# A nanobody against a Microbacteriaceae DNA polymerase

The surface this nanobody covers is a short helix and the loop that follows it, where aromatic and small aliphatic side chains lie among charged ones. The target is a DNA polymerase from Microbacteriaceae, or possibly one domain of it. All structures and binding effects described here are computed, and however plausible, none has been measured.

Target sequence: MSDEAKSMNESSQELEHRIYAVLGREVKLSSPRSVAEALVDQAGLPLTVRGKRGYRVDSATLEQLQAEHPHEVLDLVLRWRKAKNAERRHSAAPARTVLREAIDYEEIAEIMGVKAQTVRVYAVRDPDFPPVTAMVGRTPLRSRRAVERYLKLREARQGSSGGRPPRPVNAD

Starting nanobody: QVQLQESGGGLVQAGGSLRLSCAASGNTSSINIMGWYRQAPGKEREFVAGIYRKYTAYADSVKGRFTISRDNAKNTVYLQMNSLKPEDTAVYYCAANLRGGTRQYWGQGTQVTVSS

Predicted structure:
């Protein structure tokens, strides 16, 4: 197995950029029309199979074309599609690989182990509750880091009993 | 508009090295992708190497022997050609694409001849 097999772990973004380098232009790879135009105009490949929306560039068609007219771009496009498919399968766990910094009540509720309505009560009644840092439409967002610090503060105040929301503060 | 001028071609013995340069002038701030192509007599022009940001790509026939690089301050792309073979004999062309455009700009070419 060659060094090329080791490079097949490249991300779809890396493969996309290599495709641009081969074609000499940026191409919207998710658009079959754009791919077909680039393969004909830039790579000089003889596309012949037509579908309803122009030349077909599905993976089976490109595999057949690669067998008859080998070109580096065809291998890269097929590898890009494989990487894209694998990435979609793995994107179901974004919380393990990418954590949003700006979070809403539902995400805060998950972090705190309470209902979203309880988070809204804390946001109104607890002066230590993290402040709003952004708005998306009518949805207030807060810093994930601030929420995590707030939880540590709450756990320290409650000692080992943790998990209970603070009682509303009576007028002092 | 962009103008491209290749240089560095010549005659070299098999196993030798050459470095091609391609200087860009004109609207160079819009150049997005640059590359090298070659055409041997009686053959179609073929891709040799390309560079897009930090990413490079090479034709299988030149991998491990040729290296493309770019000096953005000089608006120049280079092709270092090592371990040259007689089948590398061709006119080498520099090409560039501008950001947002579909048109390729081409240089006039530089002859590389590799003797056995």
């Amino acid at each position: 197995m060659s060094d090329e097999a080791k490079s097949m772990n490249e991300s779809s973004q890396e493969l996309e950029h290599r495709i641009y380098a081969v074609l000499g232009r940026e191409v919207k790879l998710s658009s079959p029309r754009s791919v077909a135009e680039a393969l004909v105009d830039q790579a000089g490949l003889p596309l012949t199979v037509r579908g309803k929306r122009g030349y077909r560039v599905d993976s089976a068609t490109l595999e057949q074309l690669q067998a008859e007219h080998p070109h580096e771009v065809l291998d890269l496009v097929l590898r890009w599609r494989k990487a894209k498919n694998a990435e979609r399968r793995h994107s179901a766990a974004p919380a393990r690989t990418v954590l949003r910094e700006a979070i809403d009540y539902e995400e805060i509720a998950e972090i705190m182990g309470v209902k979203a309505q309880t988070v809204r009560v804390y946001a109104v009644r607890d002066p230590d509750f993290p402040p709003v840092t952004a708005m998306v439409g009518r949805t207030p967002l807060r810093s994930r880091r601030a929420v995590e610090r707030y939880l540590k503060l709450r756990e320290a105040r409650q000692g080992s009993s943790g998990g209970r929301p603070p009682r509303p503060v009576n007028a002092d | 508009q962009v103008q491209l001028q290749e240089s560095g071609g010549g005659l070299v013995q098999a196993g030798g090295s050459l470095r091609l340069s391609c200087a860009a002038s004109g609207n160079t701030s819009s150049i997005n992708i640059m590359g090298w192509y070659r055409q041997a007599p009686g053959k179609e022009r073929e891709f040799v190497a390309g560079i897009y940001r930090k990413y490079t790509a090479y034709a299988d026939s030149v991998k491990g022997r040729f290296t493309i690089s770019r000096d953005n301050a000089k608006n120049t792309v280079y092709l270092q050609m090592n371990s040259l073979k007689p089948e590398d004999t061709a006119v080498y062309y520099c090409a560039a694409n501008l950001r947002g455009g579909t048109r390729q700009y081409w240089g006039q070419g530089t002859q590389v001849t590799v003797s056995s």

Numbering is sequential along each chain and follows no antibody scheme. The binder's CDR2 lies along the target helix at H17, Y20 and A21, while CDR1 and CDR3 meet the target loop from G24 to E26. Each variant is made from the incumbent, the best design so far, and compared with it. All substitutions are in the binder.

## I to N at position 33, Y to N at position 55, A to V at position 57

Binder I33 rests against target Y20, G24 and R25, and binder Y55 against target E14 and H17. Binder A57 grazes target R18, A21 and V22. The variant comes out far behind in the prediction, with no reliable pose. Trading two large contact residues for asparagine probably removes useful nonpolar surface, though valine may contribute too.

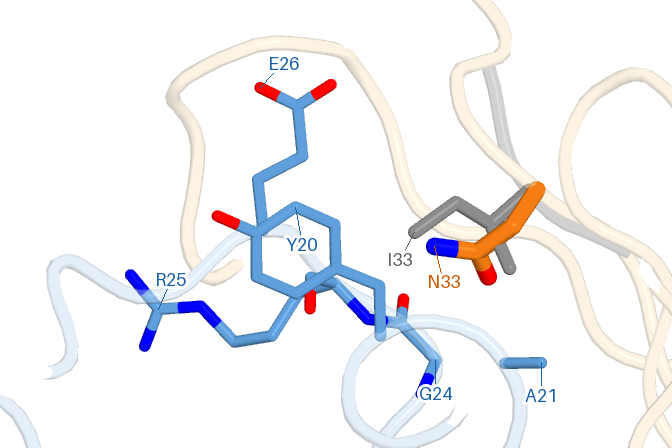
I to N at position 33 near target Y20, G24 and R25, with the old side chain gray, the new one orange and target residues blue. In every panel, a dashed line is a polar contact in that particular model; the text follows the consensus of the predictions, so the two can differ.

## I to A at position 33, T to I at position 102, Q to M at position 104

Besides I33 on the target's Y20 and loop, this alters binder T102, which leans on target R25, and binder Q104, which brushes target L23, G24 and Q42. The prediction puts it far behind, and no convincing complex forms. Alanine may be too short to replace isoleucine's packing.

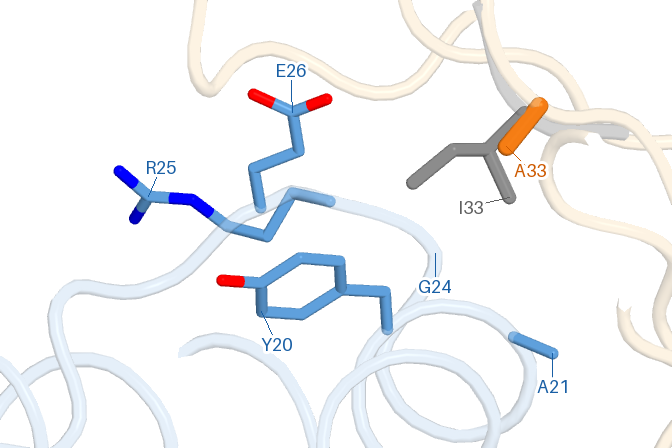
I to A at position 33 beside target Y20, G24 and R25.

## Y to F at position 52, T to I at position 102, Q to M at position 104

Binder Y52 lies across target H17, Y20, A21 and E26, and hydrogen-bonds to E26. T102 and Q104 are still near the target loop. This variant comes out ahead in the prediction, and all three substitutions enter the incumbent.

F52 keeps the ring's contacts without the hydrogen bond, I102 lies on target R25, and M104 settles against target G24. Nonpolar groups may suit the arginine's hydrocarbon stem and the exposed backbone at glycine, although the credit cannot be divided. Since the previous variant shares I102 and M104, its alanine at 33 becomes the likely liability.

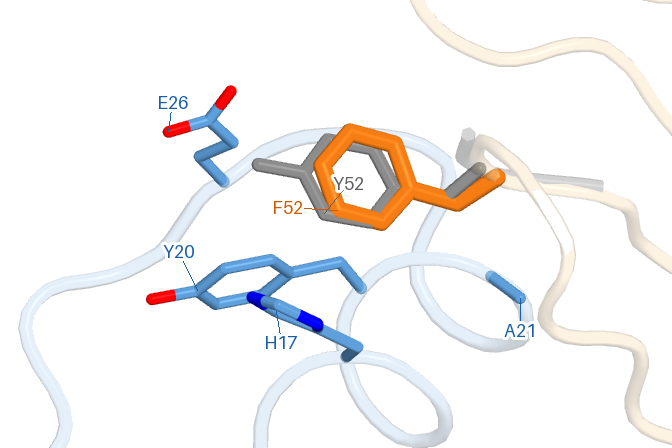
Y to F at position 52 among target H17, Y20, A21 and E26.

## I to L at position 51, Y to N at position 55, Y to D at position 58

Binder I51 and Y58 only skim target A21 and E72, respectively, while Y55 covers target E14 and H17. The result falls far behind in the prediction and lacks a dependable pose. Asparagine again removes the ring at 55, and aspartate could be repelled by target E72.

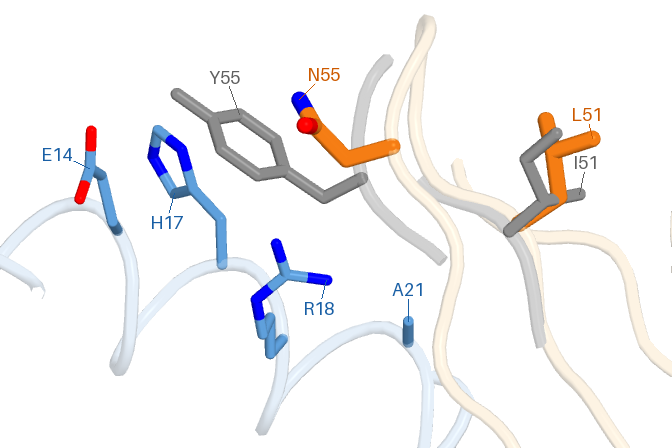
Y to N at position 55 and I to L at position 51, with target E14, H17 and A21.

## Y to F at position 55, Y to I at position 58, I to V at position 102

Binder Y55 sits on target E14 and H17, Y58 at the edge of target E72, and I102 on target R25. The variant comes out about level in the prediction, so the incumbent stays.

F55 keeps both contacts, suggesting that the hydroxyl is dispensable in this pose. I58 has no lasting partner, and V102 only grazes target R25 and Q42. Binder K63 loses a salt bridge to target E72, and binder N97 exchanges packing on the loop for a hydrogen bond to the target's G24 backbone.

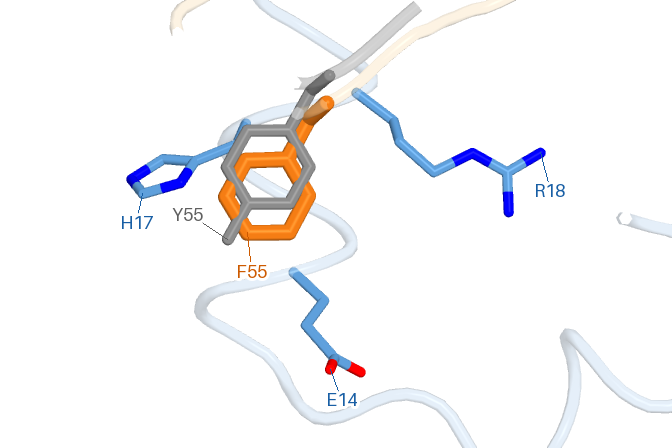
Y to F at position 55 beside target E14, H17 and R18.

## F to S at position 52, Y to M at position 55, A to P at position 59

The binder's F52 and Y55 together cover the target helix from E14 to A21, whereas its A59 has no regular contact. Here the prediction leaves the variant far behind, without a credible placement. Both rings are gone, and proline may also distort the binder's backbone.

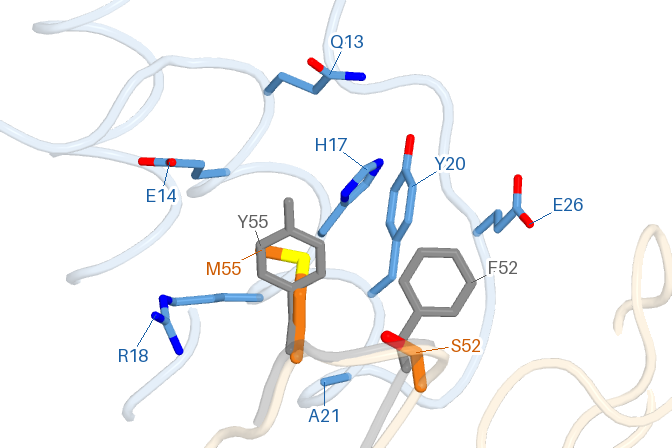
F to S at position 52 and Y to M at position 55, with target E14, H17, Y20 and A21.

## N to W at position 32, F to Y at position 52, M to Y at position 104

Binder N32 hydrogen-bonds to target E26, F52 lies on the adjoining helix, and M104 touches target G24. The combination comes out far behind in the prediction, and its pose is uncertain. The starting design accommodates Y52, so the bulky newcomers at 32 and 104 are more suspect.

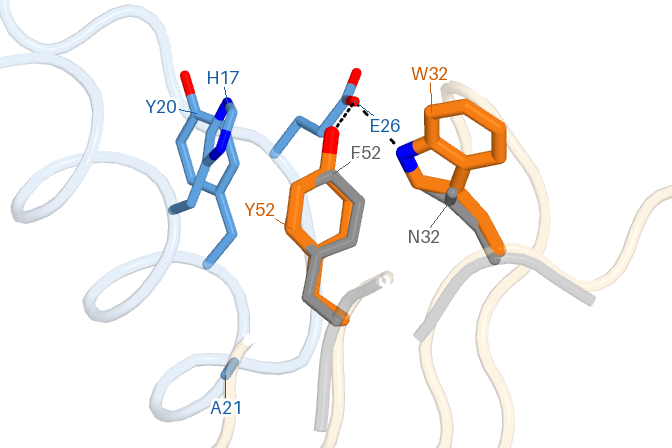
F to Y at position 52 and N to W at position 32, near target Y20 and E26.

## F to E at position 52, T to I at position 56, A to G at position 57

Binder F52 covers target H17, Y20, A21 and E26. T56 makes a backbone hydrogen bond with target R18, which A57 also grazes. The variant lands far behind in the prediction, with no trustworthy complex. Glutamate would put a charge on a partly nonpolar patch next to the acidic target E26, and glycine may loosen CDR2.

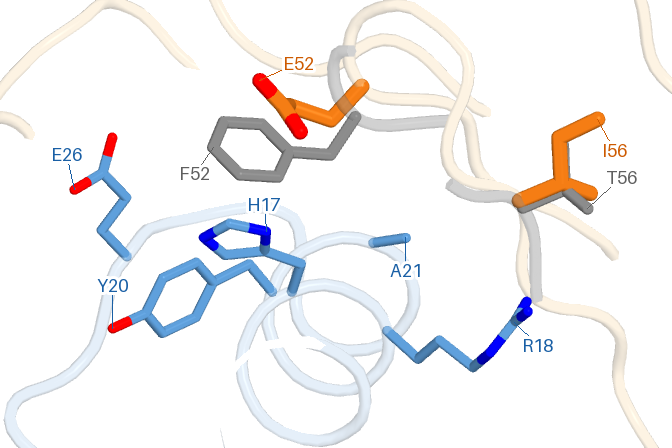
F to E at position 52 and T to I at position 56, with target R18, Y20, A21 and E26.

## G to I at position 50, Y to H at position 55, T to Y at position 56

Binder G50 just reaches target A21, Y55 rests on target E14 and H17, and T56 bonds to target R18. In the prediction this set finishes far behind and finds no settled pose. A branched side chain in place of glycine could crowd the target helix, though the other substitutions may also cost.

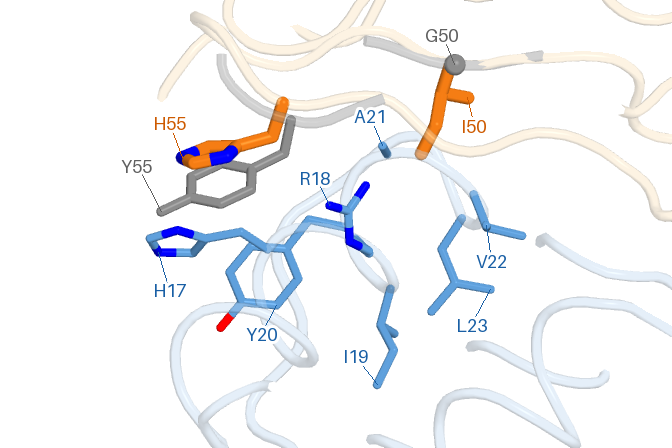
Y to H at position 55 and G to I at position 50, against target H17, R18 and A21.

## F to L at position 52, R to F at position 53, Y to F at position 55

Binder F52 and Y55 flank target H17, which binder R53 touches lightly. The variant comes out far behind in the prediction, with no firm placement. F55 was tolerated earlier, so the likelier causes are the lost flat ring at 52 or the phenylalanine at 53.

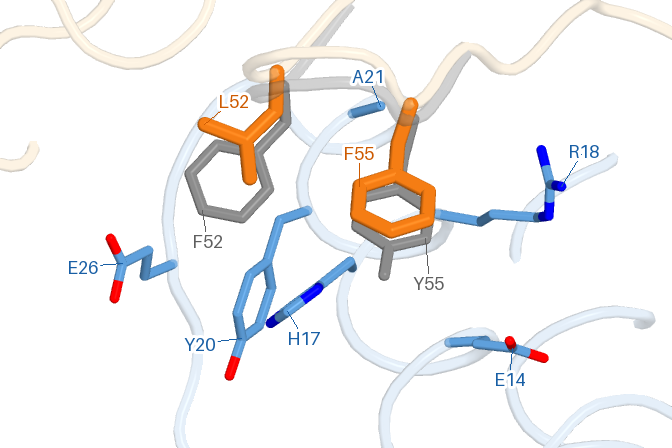
F to L at position 52 and Y to F at position 55, near target H17, Y20 and A21.

## A to S at position 57

Binder A57 makes only glancing contact with target R18, A21 and V22. With serine, the design comes out ahead in the prediction and becomes the incumbent.

S57 hydrogen-bonds to the backbone of target R18. As the only substitution, it earns the credit, probably by adding a polar partner with little extra bulk. The gain survives the loss of binder T56's bond to target R18 and the approach of binder K63 to that like charge.

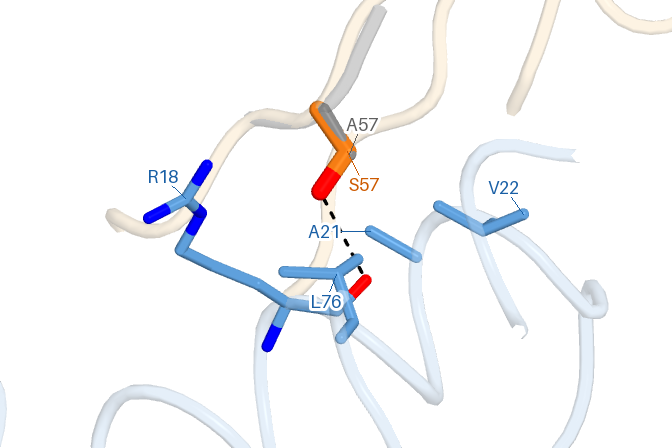
A to S at position 57 beside target R18, A21 and V22.

## Y to L at position 55, S to G at position 57, Y to F at position 58

Binder Y55 contacts target E14 and H17, S57 bonds to the target's R18 backbone, and Y58 skims target E72. The variant drops far behind in the prediction, and no pose is well supported. Losing the ring at 55 and the serine hydroxyl plausibly undermines CDR2's hold on the helix.

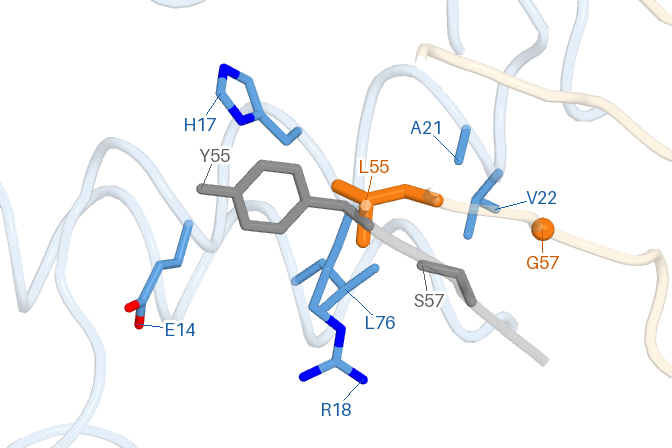
Y to L at position 55 and S to G at position 57, with target E14, H17 and R18.

## K to P at position 54

Binder K54 has no persistent contact with the target. Proline comes out far behind in the prediction. It has no lasting partner either, so this residue's contacts do not explain the loss. Its rigid backbone may reshape the turn between binder F52 and Y55.

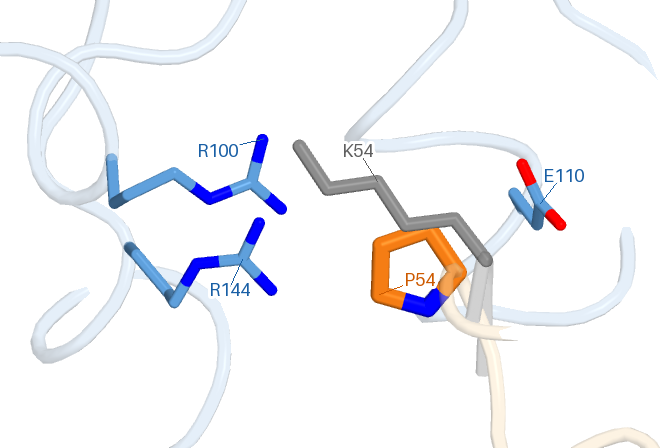
K to P at position 54, with target R100, E110 and R144 drawn.

## R to K at position 53, A to R at position 59, N to R at position 97

Binder R53 brushes target H17, A59 has no regular partner, and N97 lies against target G24 and R25. The prediction places this variant ahead, and all three substitutions are carried forward.

The pose shifts. Binder R97 reaches the backbone of target L23 and Q42 with hydrogen bonds and lies along Q42, while K53 and R59 make no lasting contact. Binder F52 now covers target A21, G24 and R25, and Y55 takes over its former site, hydrogen-bonding to target E26. Binder N32 switches from target E26 to the G24 backbone, and I33 leaves target Y20 and R25. Arginine's reach and multiple donors could anchor this arrangement, but its effect is not isolated.

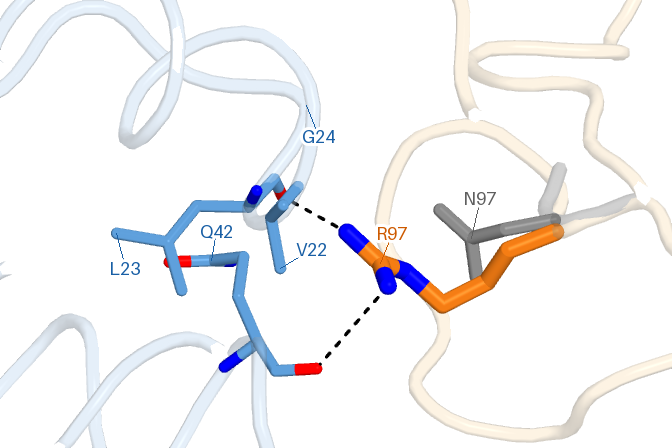
N to R at position 97 among target V22, L23, G24 and Q42.

## F to H at position 52, K to S at position 53, S to N at position 57

Binder F52 spans target A21, G24 and R25, K53 has no fixed partner, and S57 touches and hydrogen-bonds to target R18. The variant comes out far behind in the prediction, without a reliable pose. Histidine may be too polar for this patch, or asparagine too large for serine's place.

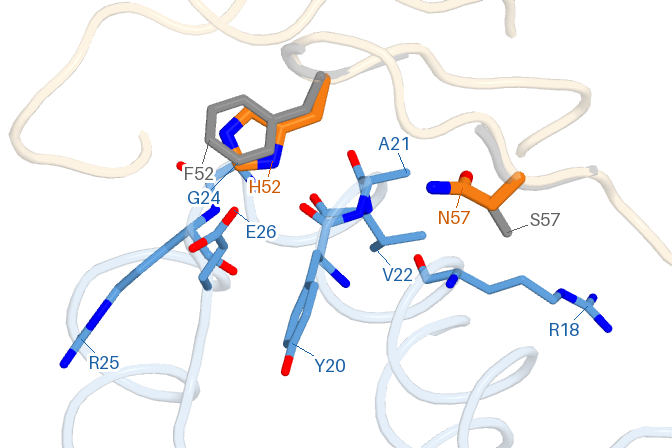
F to H at position 52 and S to N at position 57, near target R18, A21, G24 and R25.

## F to Y at position 52, Y to F at position 55, R to S at position 97

Binder F52 rests on target A21, G24 and R25, Y55 bonds to target E26, and R97 holds the backbone of target L23 and Q42. Together the substitutions come out far behind in the prediction.

The binder slides back toward its starting arrangement. Y52 bonds to target E26, F55 returns to target E14 and H17, and S97 bonds to the target's G24 backbone. Binder S57 and Y58 lose their hydrogen bonds to target R18. The shifted pose probably relies on the long arginine, the hydroxyl at 55, or both.

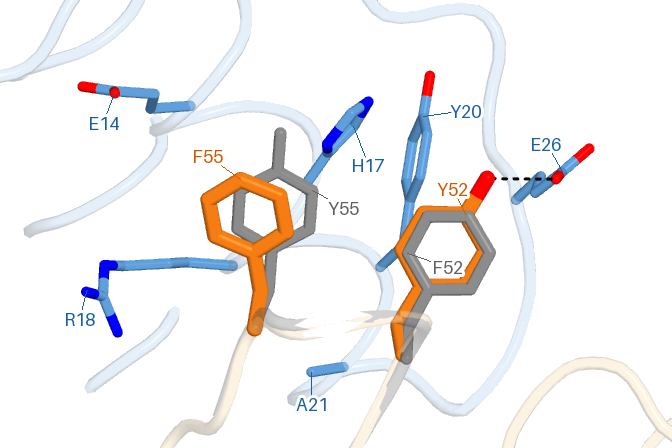
F to Y at position 52 and Y to F at position 55, with target E14, H17, Y20 and E26.

## F to Y at position 52, S to A at position 57, R to N at position 97

These substitutions restore starting residues where binder F52 meets the target loop, S57 meets target R18, and R97 meets target L23 and Q42. The variant ends far behind in the prediction, with no convincing pose. Removing the polar anchors at 57 and 97 together is a likely cause.

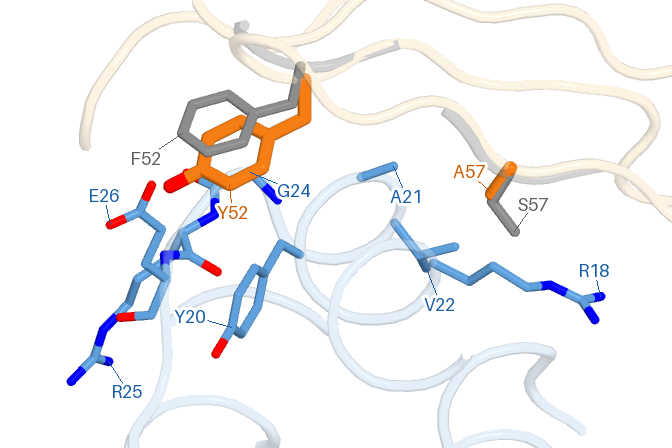
F to Y at position 52 and S to A at position 57, near target R18, A21, G24 and R25.

## The resulting design

The best design overall carries F52, K53, S57, R59, R97, I102 and M104. It comes out far ahead of the start in the prediction, with a moderately confident interface.

Final nanobody: QVQLQESGGGLVQAGGSLRLSCAASGNTSSINIMGWYRQAPGKEREFVAGIFKKYTSYRDSVKGRFTISRDNAKNTVYLQMNSLKPEDTAVYYCAARLRGGIRMYWGQGTQVTVSS

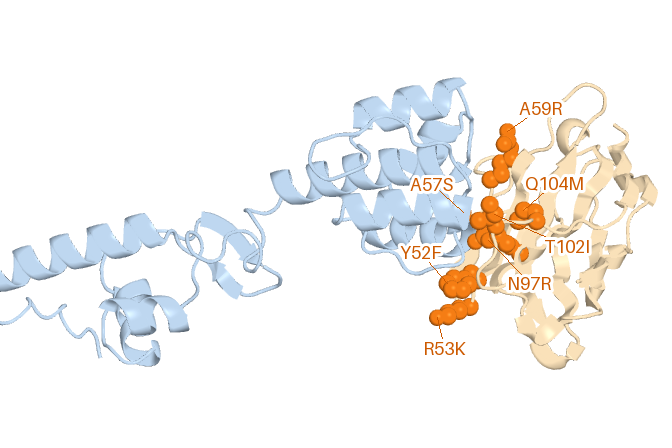
The whole final complex, with the target pale blue, the binder pale orange and side chains that differ from the start as orange spheres.

## What this target wants from a binder

The predictions favor two aromatic rings in CDR2: phenylalanine at 52 over target A21, G24 and R25, and tyrosine at 55 over target H17, Y20 and A21, with its hydroxyl reaching E26. Around them they favor hydrogen bonding, with small serine at 57 for target R18, long arginine at 97 for the backbone of target L23 and Q42, and asparagine at 32 for the G24 backbone.

Binder F47 adds packing on target V22 and E72, and I102 on target D41 and Q42. Binder D60 forms salt bridges with target R18 and R79, and K63 with target E10, though both also lie near like charges and neither was varied.

The predictions argue against proline at 54. Less directly, because these substitutions came in groups, they discourage replacing the rings at 52 and 55 with nonaromatic residues or histidine, shrinking I33, adding bulk at 32 or 50, and giving up the hydrogen bonds at 57 and 97.